The target is a bacterial transcriptional activator domain-containing protein from Streptomyces.

Target sequence: MPYLYYAVHKYPLRERFVWLLMLALYRSDRGNEALTVYADHRSRVVRELGAEPGQALRALQGRLLLQDPQLMVLSTLRQDSGAAGGPPTPFPESPLARQSPLR

Starting minibinder: SPISPLRAFVYALMAIKAGDEEDFRYYLERYGEAFNRLSRSDRESIIEFARRLFEEEEAEAFEREFRRALRERSVREFLRRFWRRVNR

Computed backbone of the complex, before any changes:
């Protein structure tokens, strides 16, 4: 998860990173933070591009609002199809520093 | 002090996905030799991260070729090939 915050900060218009961050937050019982991430992204896309977020993000936001339990176990998501049904490997530590996670 | 090889690898993969050639070259040049000496647990963490980051076919190619590159101590050359595969 820390790397996903870094990725969204570094590449704020790359919606794949926003999507992954929102899902990771929801799976960590941080759904309100996931909705905040979406809202911040939408504000940026409207301001900078005059557009709405893409369909994948809009669909995810809707499912978060409904607290869709399939998001916890949905192996049909692209990256999950290769994970043999397990939860994803935890992301390395702390997004706020360029410090080594090996320390 | 430098960031860990694991973190540098993750940043290099994010740069590949984003098409950020400048950052990719930065992490590859500065940390590329250390990529040949990743711990077993770090290797598995990288493979799992790649499965989440890339399309299924790209992630499968990543895993197969990364494991080969580790055996051959050629991870830097592998990452250059993988960059071209993803970003043409």
């Amino acid at each position: 998860m820390p790397y996903l915050y870094y990725a969204v900060h570094k590449y704020p218009l790359r919606e794949r990173f926003v999507w992954l961050l929102m899902l990771a937050l929801y799976r960590s019982d941080r759904g309100n933070e996931a909705l905040t991430v979406y809202a911040d992204h939408r504000s940026r896309v409207v301001r900078e591009l005059g557009a709405e977020p893409g369909q994948a993000l809009r669909a995810l936001q809707g499912r978060l609002l409904l607290q869709d339990p399939q998001l916890m176990v949905l192996s049909t998501l692209r990256q999950d199809s290769g994970a043999a049904g397990g939860p994803p490997t935890p992301f390395p530590e702390s997004p706020l520093a360029r410090q080594s996670p090996l320390r | 002090s430098p960031i860990s090889p694991l973190r540098a690898f993750v940043y290099a993969l994010m740069a590949i996905k984003a098409g950020d050639e400048e950052d990719f070259r930065y992490y590859l040049e500065r940390y590329g030799e250390a990529f040949n000496r990743l711990s077993r647990s770090d290797r598995e963490s990288i493979i799992e991260f790649a499965r989440r980051l890339f399309e299924e076919e790209e992630a499968e190619a990543f895993e197969r070729e990364f494991r080969r590159a580790l055996r051959e101590r050629s991870v830097r050359e592998f990452l250059r090939r993988f960059w071209r595969r993803v970003n043409r």

Every structure here is computed, and every effect on binding is a prediction from how a model judged the interface, not a measurement.

## Mutant 1

Is the binder predicted to bind better with K17E+R52E? Yes, and this mutant becomes the running best. The binder's K17 lay near the like-charged target R78, whereas E17, in a shifted pose, makes a salt bridge and a backbone hydrogen bond with target R14. E52 gives up a backbone hydrogen bond to target R16 and rests against L77. Less positive charge plausibly suits this arginine-rich surface, though neither mutation is tested alone.

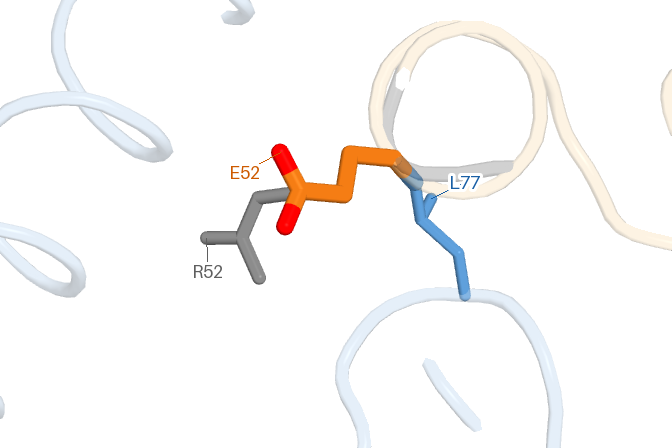
R52E beside target L77, with the old side chain gray, the new one orange and target residues blue. Only one of the repeated predictions is pictured each time, with dashes for its possible hydrogen bonds; some don't hold up in repeat predictions, and the text doesn't count them.

## Mutant 2

Is predicted binding preserved, improved, or reduced following G19A+Y27F? Reduced, compared with the running best. The binder sits differently, with A19 grazing target Y11 and F27 lying more fully against target Y6 than the tyrosine did. These added contacts do not explain the loss.

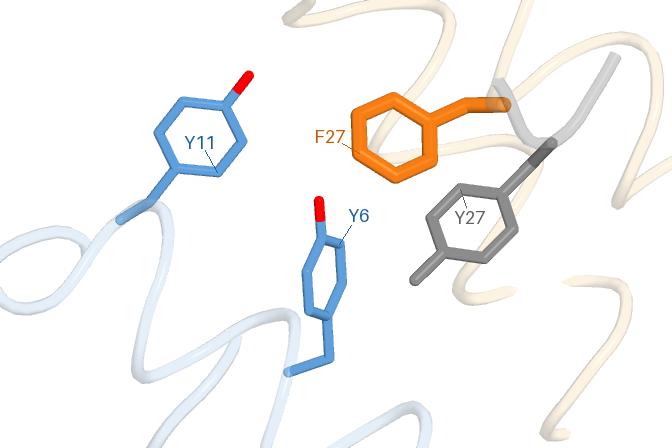
Y27F with target Y6 and Y11.

## Mutant 3

How would E17R+D23Y+E52K change the binder's modelled engagement with the target? It weakens it greatly, leaving no reliable pose. Three acids disappear, including the salt-bridge partners of target R14 and K10, which probably makes a poor match for this basic surface.

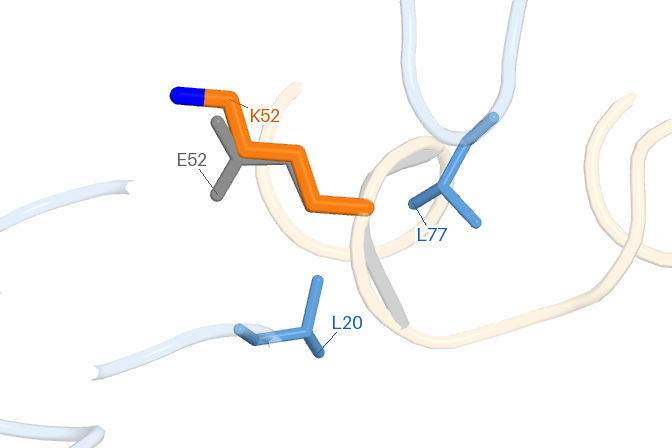
E52K laid onto the earlier pose, with target L20 and L77.

## Mutant 4

Should E17L+E52N be considered a predicted gain-of-binding variant? No, it loses binding. L17 trades the salt bridge with target R14 for contact with F17, while N52 leaves target L77 and only brushes L20 and S75. As the pose shifts, the binder's M14 also loses target Y3. The new hydrophobic contact apparently does not make up for these losses.

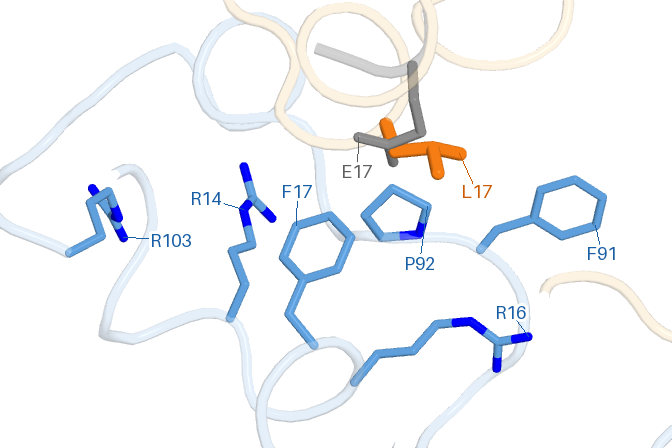
E17L among target residues including R14, R16 and F17.

## Mutant 5

Is the target expected to be bound less tightly after V10A+D20G+E52N? Yes, much less tightly. A10 still touches target Y3, and N52 gains hydrogen bonds to target R16 and T76. Glycine, however, cannot keep the hydrogen bond and packing that D20 made with target Y11, a possible source of the loss.

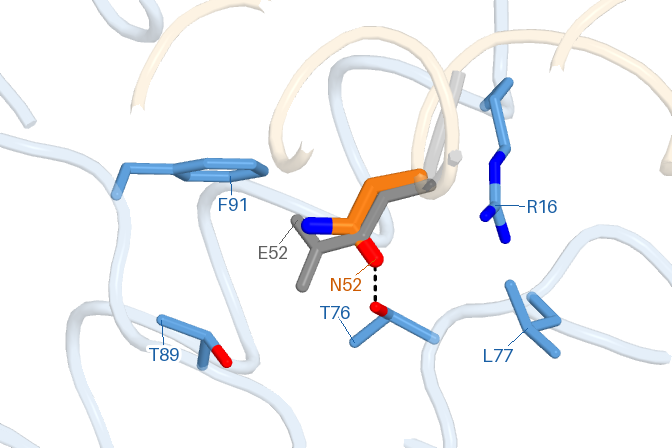
E52N with target R16, T76, L77, T89 and F91.

## Mutant 6

Does A15F+D23E+L53A leave predicted binding unchanged? No, it falls sharply, and the model cannot place the binder with confidence. Alanine removes most of the side chain that met target F17, phenylalanine adds bulk near target Y11, and glutamate lengthens the acid that paired with target K10. Any of these could spoil the fit.

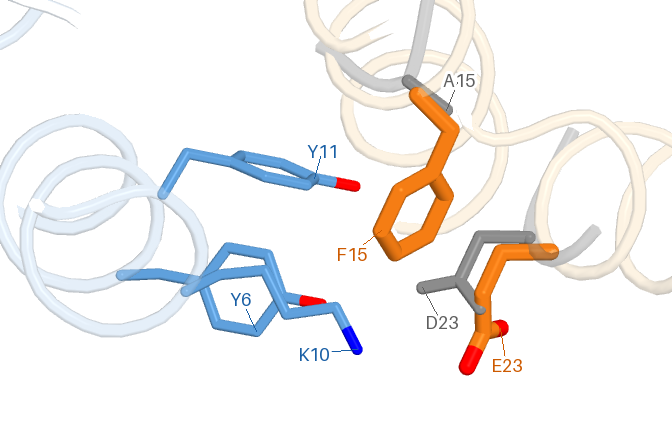
D23E and A15F laid onto the earlier pose, with target Y6, K10 and Y11.

## Mutant 7

Does the modelled binder hold the target better with E52R+E55D? No, about the same, so the running best stays. R52 leaves target L77, regains its backbone hydrogen bond to R16 and touches L20. D55 lies against the like-charged target D80. The effects may cancel, but position 52 evidently need not be acidic.

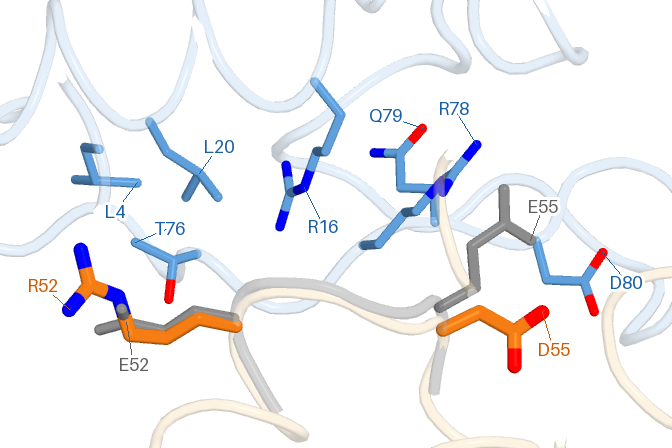
E52R and E55D among target residues including R16, L20 and D80.

## Mutant 8

Is computed binding preserved, improved, or reduced following R7M+Y11R+M14L+E17R? Preserved, and the mutations are not kept. M7 picks up target Y3 as positions 11 and 14 let it go, R11 still meets target Y6, and L14 covers target Y6, A7 and F17. R17 loses the salt bridge and lies against target F17 and the like-charged R78. New packing may offset the poorer charge match.

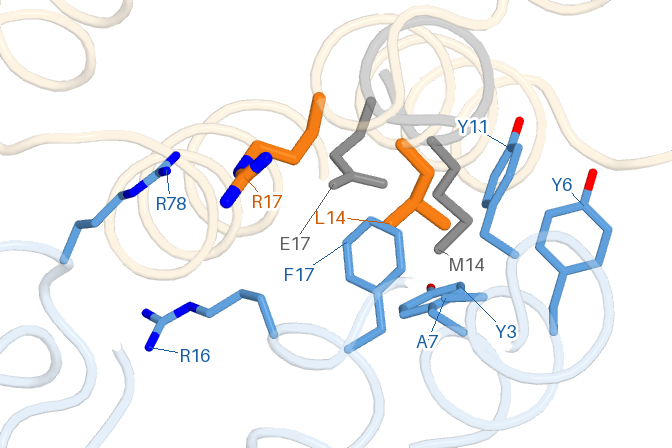
M14L and E17R among target residues including Y6, A7, F17 and R78.

## Mutant 9

How would E17G+A18V+A59K change predicted engagement? It weakens it. G17 loses the salt bridge to target R14, and K59 makes no lasting contact. V18 moves from target Y11 to R14 and F17, and the binder's M14 slips off target Y3. Several contacts form elsewhere, but they seem not to replace what is lost.

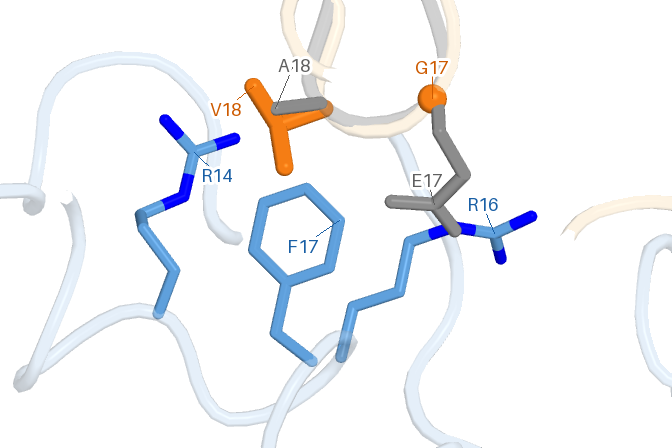
A18V and E17G with target R14, R16 and F17.

## Mutant 10

Should E21Y+S41R+E55D count as a gain-of-binding variant in the model? Yes, and it becomes the running best. Positions 21 and 41 have no steady hold on the target before or after, and D55 exchanges a glancing contact with target F91 for a place near the like-charged D80. The pose shifts, but these contacts do not account for the gain.

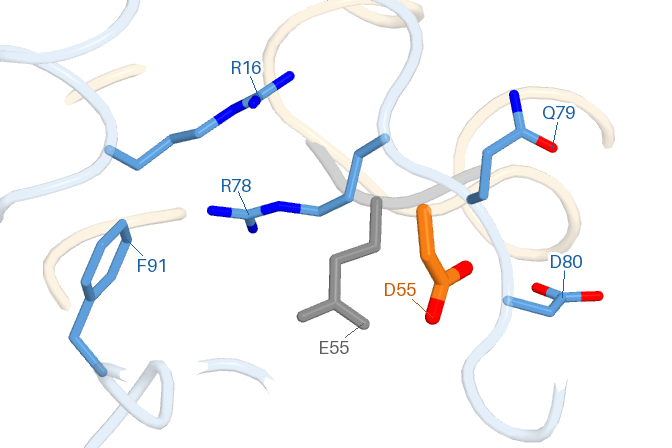
E55D with target R16, R78, Q79, D80 and F91.

## Mutant 11

Will the target be bound less tightly after V10T+Y11Q+E17R, as predicted? Yes, far less, with no dependable pose. More polar side chains replace those that met target Y3 and Y6, and arginine replaces an acid that by now bridged target R14 and R78. R17 was tolerated in mutant 8, so the combination is the likelier cause.

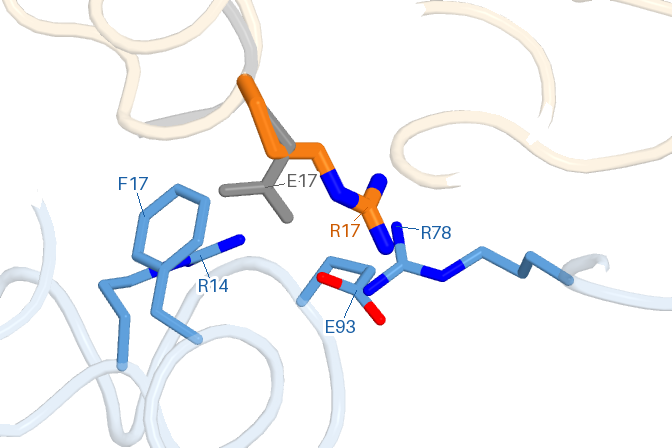
E17R laid onto the earlier pose, with target R14, F17, R78 and E93.

## Mutant 12

Does Y11F+E17W+E52Q leave modelled binding unchanged? No, it drops steeply. F11 keeps target Y6 and adds Y3, while Q52 retains the hydrogen bonds to target R16 and T76 but loses L20. W17 lies against target R14, R16 and F17, yet cannot form salt bridges. Here bulk appears a poor substitute for charge pairing.

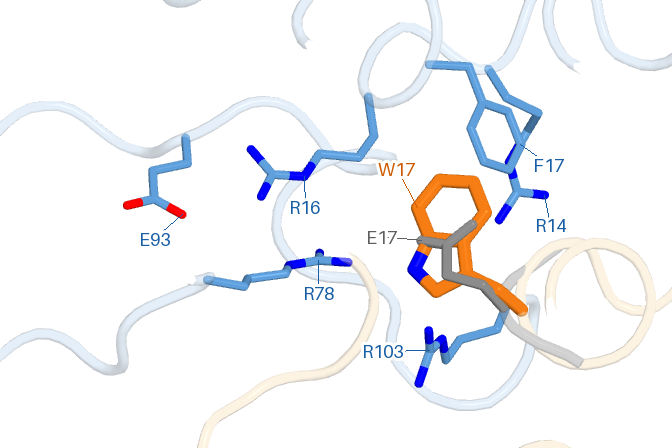
E17W among target residues including R14, R16, F17 and R78.

## Mutant 13

Is binding predicted to be better with M14I+L28V+E72R? Yes, giving a new running best. I14 keeps methionine's contacts with target Y3, Y6, A7 and F17 and adds Y11. In the shifted pose, the binder's E17 switches from target R14 to R16, and its F49 reaches target L4. A compact, branched side chain may suit this aromatic patch, although V28 and R72, which make no steady contact, could contribute indirectly.

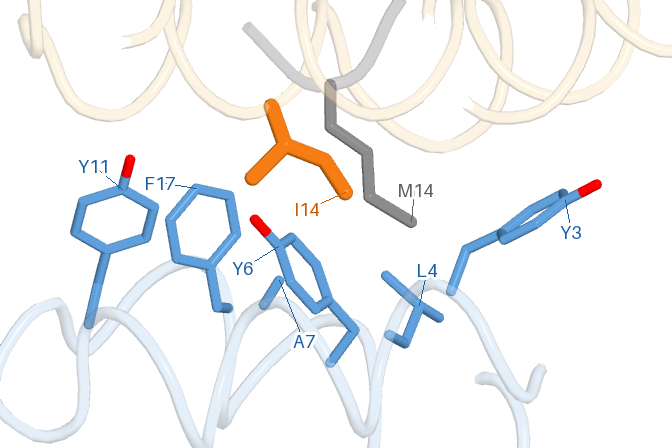
M14I with target Y3, L4, Y6, A7, Y11 and F17.

## Mutant 14

Is expected binding preserved, improved, or reduced following I14Y+A18L? Greatly reduced, and no trustworthy pose emerges. The binder's I14 and A18 both sat against target Y11 and F17, so enlarging the two together probably overfills the space.

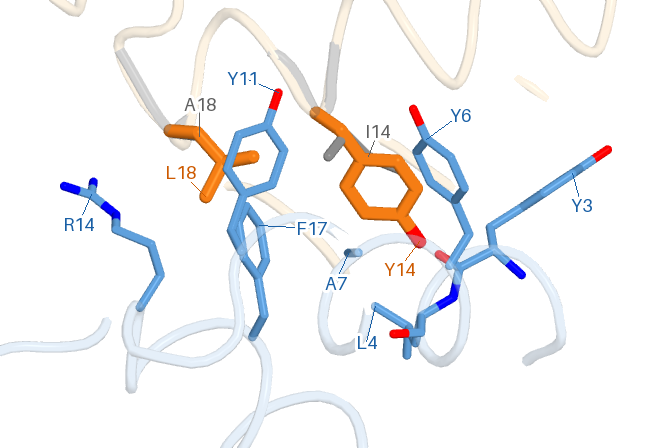
I14Y and A18L laid onto the earlier pose, with target residues including Y6, Y11 and F17.

## Mutant 15

How would I14P+D20L+F54M change computed engagement? It weakens it severely, and the binder's placement becomes uncertain. Proline may distort the first helix where it meets the target's aromatic rings, and leucine cannot make D20's hydrogen bond to target Y11. The binder's F54 had only skimmed target R16.

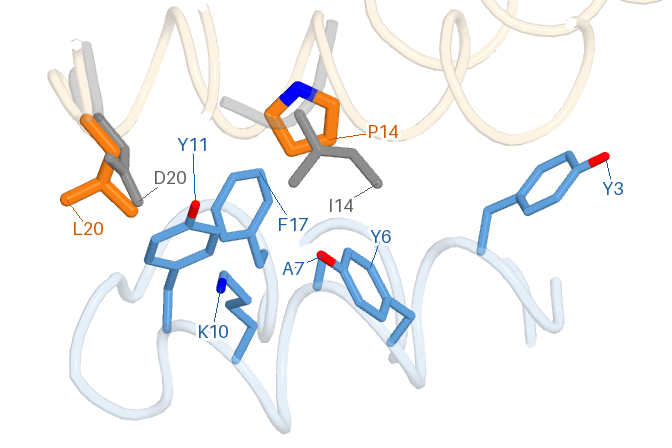
I14P and D20L laid onto the earlier pose, with target residues including Y6, Y11 and F17.

## Mutant 16

Should I14Q+E52N be considered a gain-of-binding variant by prediction? No, it loses a great deal and has no convincing pose. E52 had only light contact with target L4, R16 and L20, so suspicion falls on the polar glutamine placed among the target's rings. Still, both earlier mutants with N52 also fared worse.

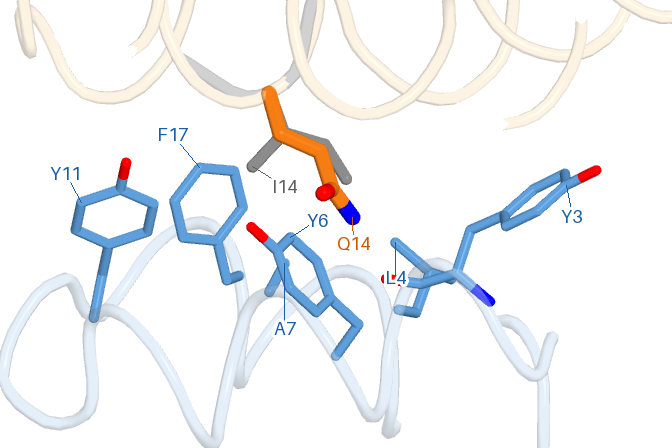
I14Q laid onto the earlier pose, with target Y3, L4, Y6, A7, Y11 and F17.

## Mutant 17

Is the target predicted to be bound less tightly after V10I+E56P+E77R+W83R? No, more tightly, and these mutations are kept. I10 holds target Y3 as valine did, though the binder's I14 loses it. P56 makes a new contact with target L77, while R77 and R83 have no steady partner. The binder's D55 now hydrogen-bonds to the backbone of target R78, and its E58 forms a salt bridge with that arginine. Proline may help position this stretch, but its effect is not isolated.

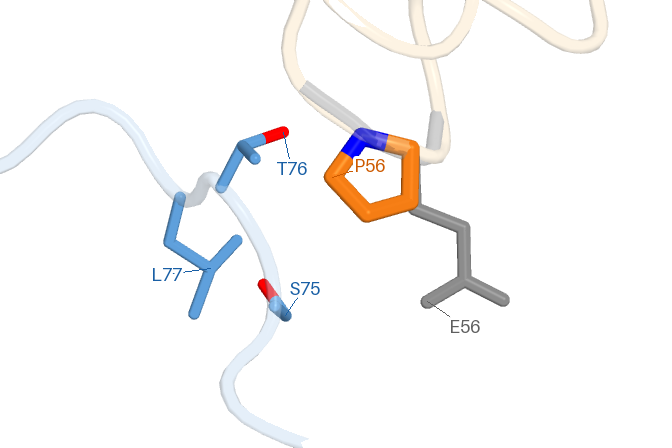
E56P with target S75, T76 and L77.

## What the target wants

Mutant 17 is the best design overall, combining the mutations of mutants 1, 10, 13 and 17. Its interface is modelled with confidence, and it is predicted to bind far better than the start.

Final sequence: SPISPLRAFIYALIAIEAGDYEDFRYYVERYGEAFNRLSRRDRESIIEFARELFDPEEAEAFEREFRRALRRRSVRRFLRRFRRRVNR

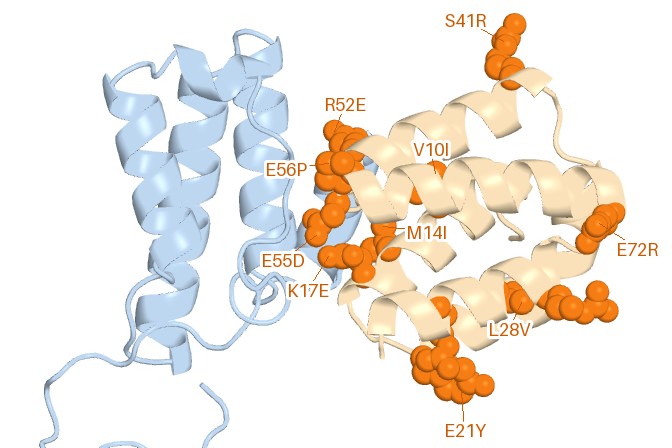
The final complex, target pale blue and binder pale orange, with side chains that differ from the start as orange spheres.

The predictions favor hydrophobic side chains against the target's Y3, L4, Y6, A7, Y11 and F17. Binder position 14 is central and fares best with isoleucine, though methionine and leucine also fit. Around it sit I10, Y11, a small A18, F49 and L53, while P56 covers target L77.

They also favor acids facing the target's basic residues: binder E17 with R16 and R78, D55 with R16, E58 with R78, and D23 with K10. The binder's D20 adds a hydrogen bond to target Y11.

Most mutations came in groups, so the cautions are inferences. The predictions disfavor tyrosine, proline or glutamine at binder position 14, replacing D20 or D23, and shrinking L53. No mutant that gives up E17 improves on the running best, even when its replacement gains packing.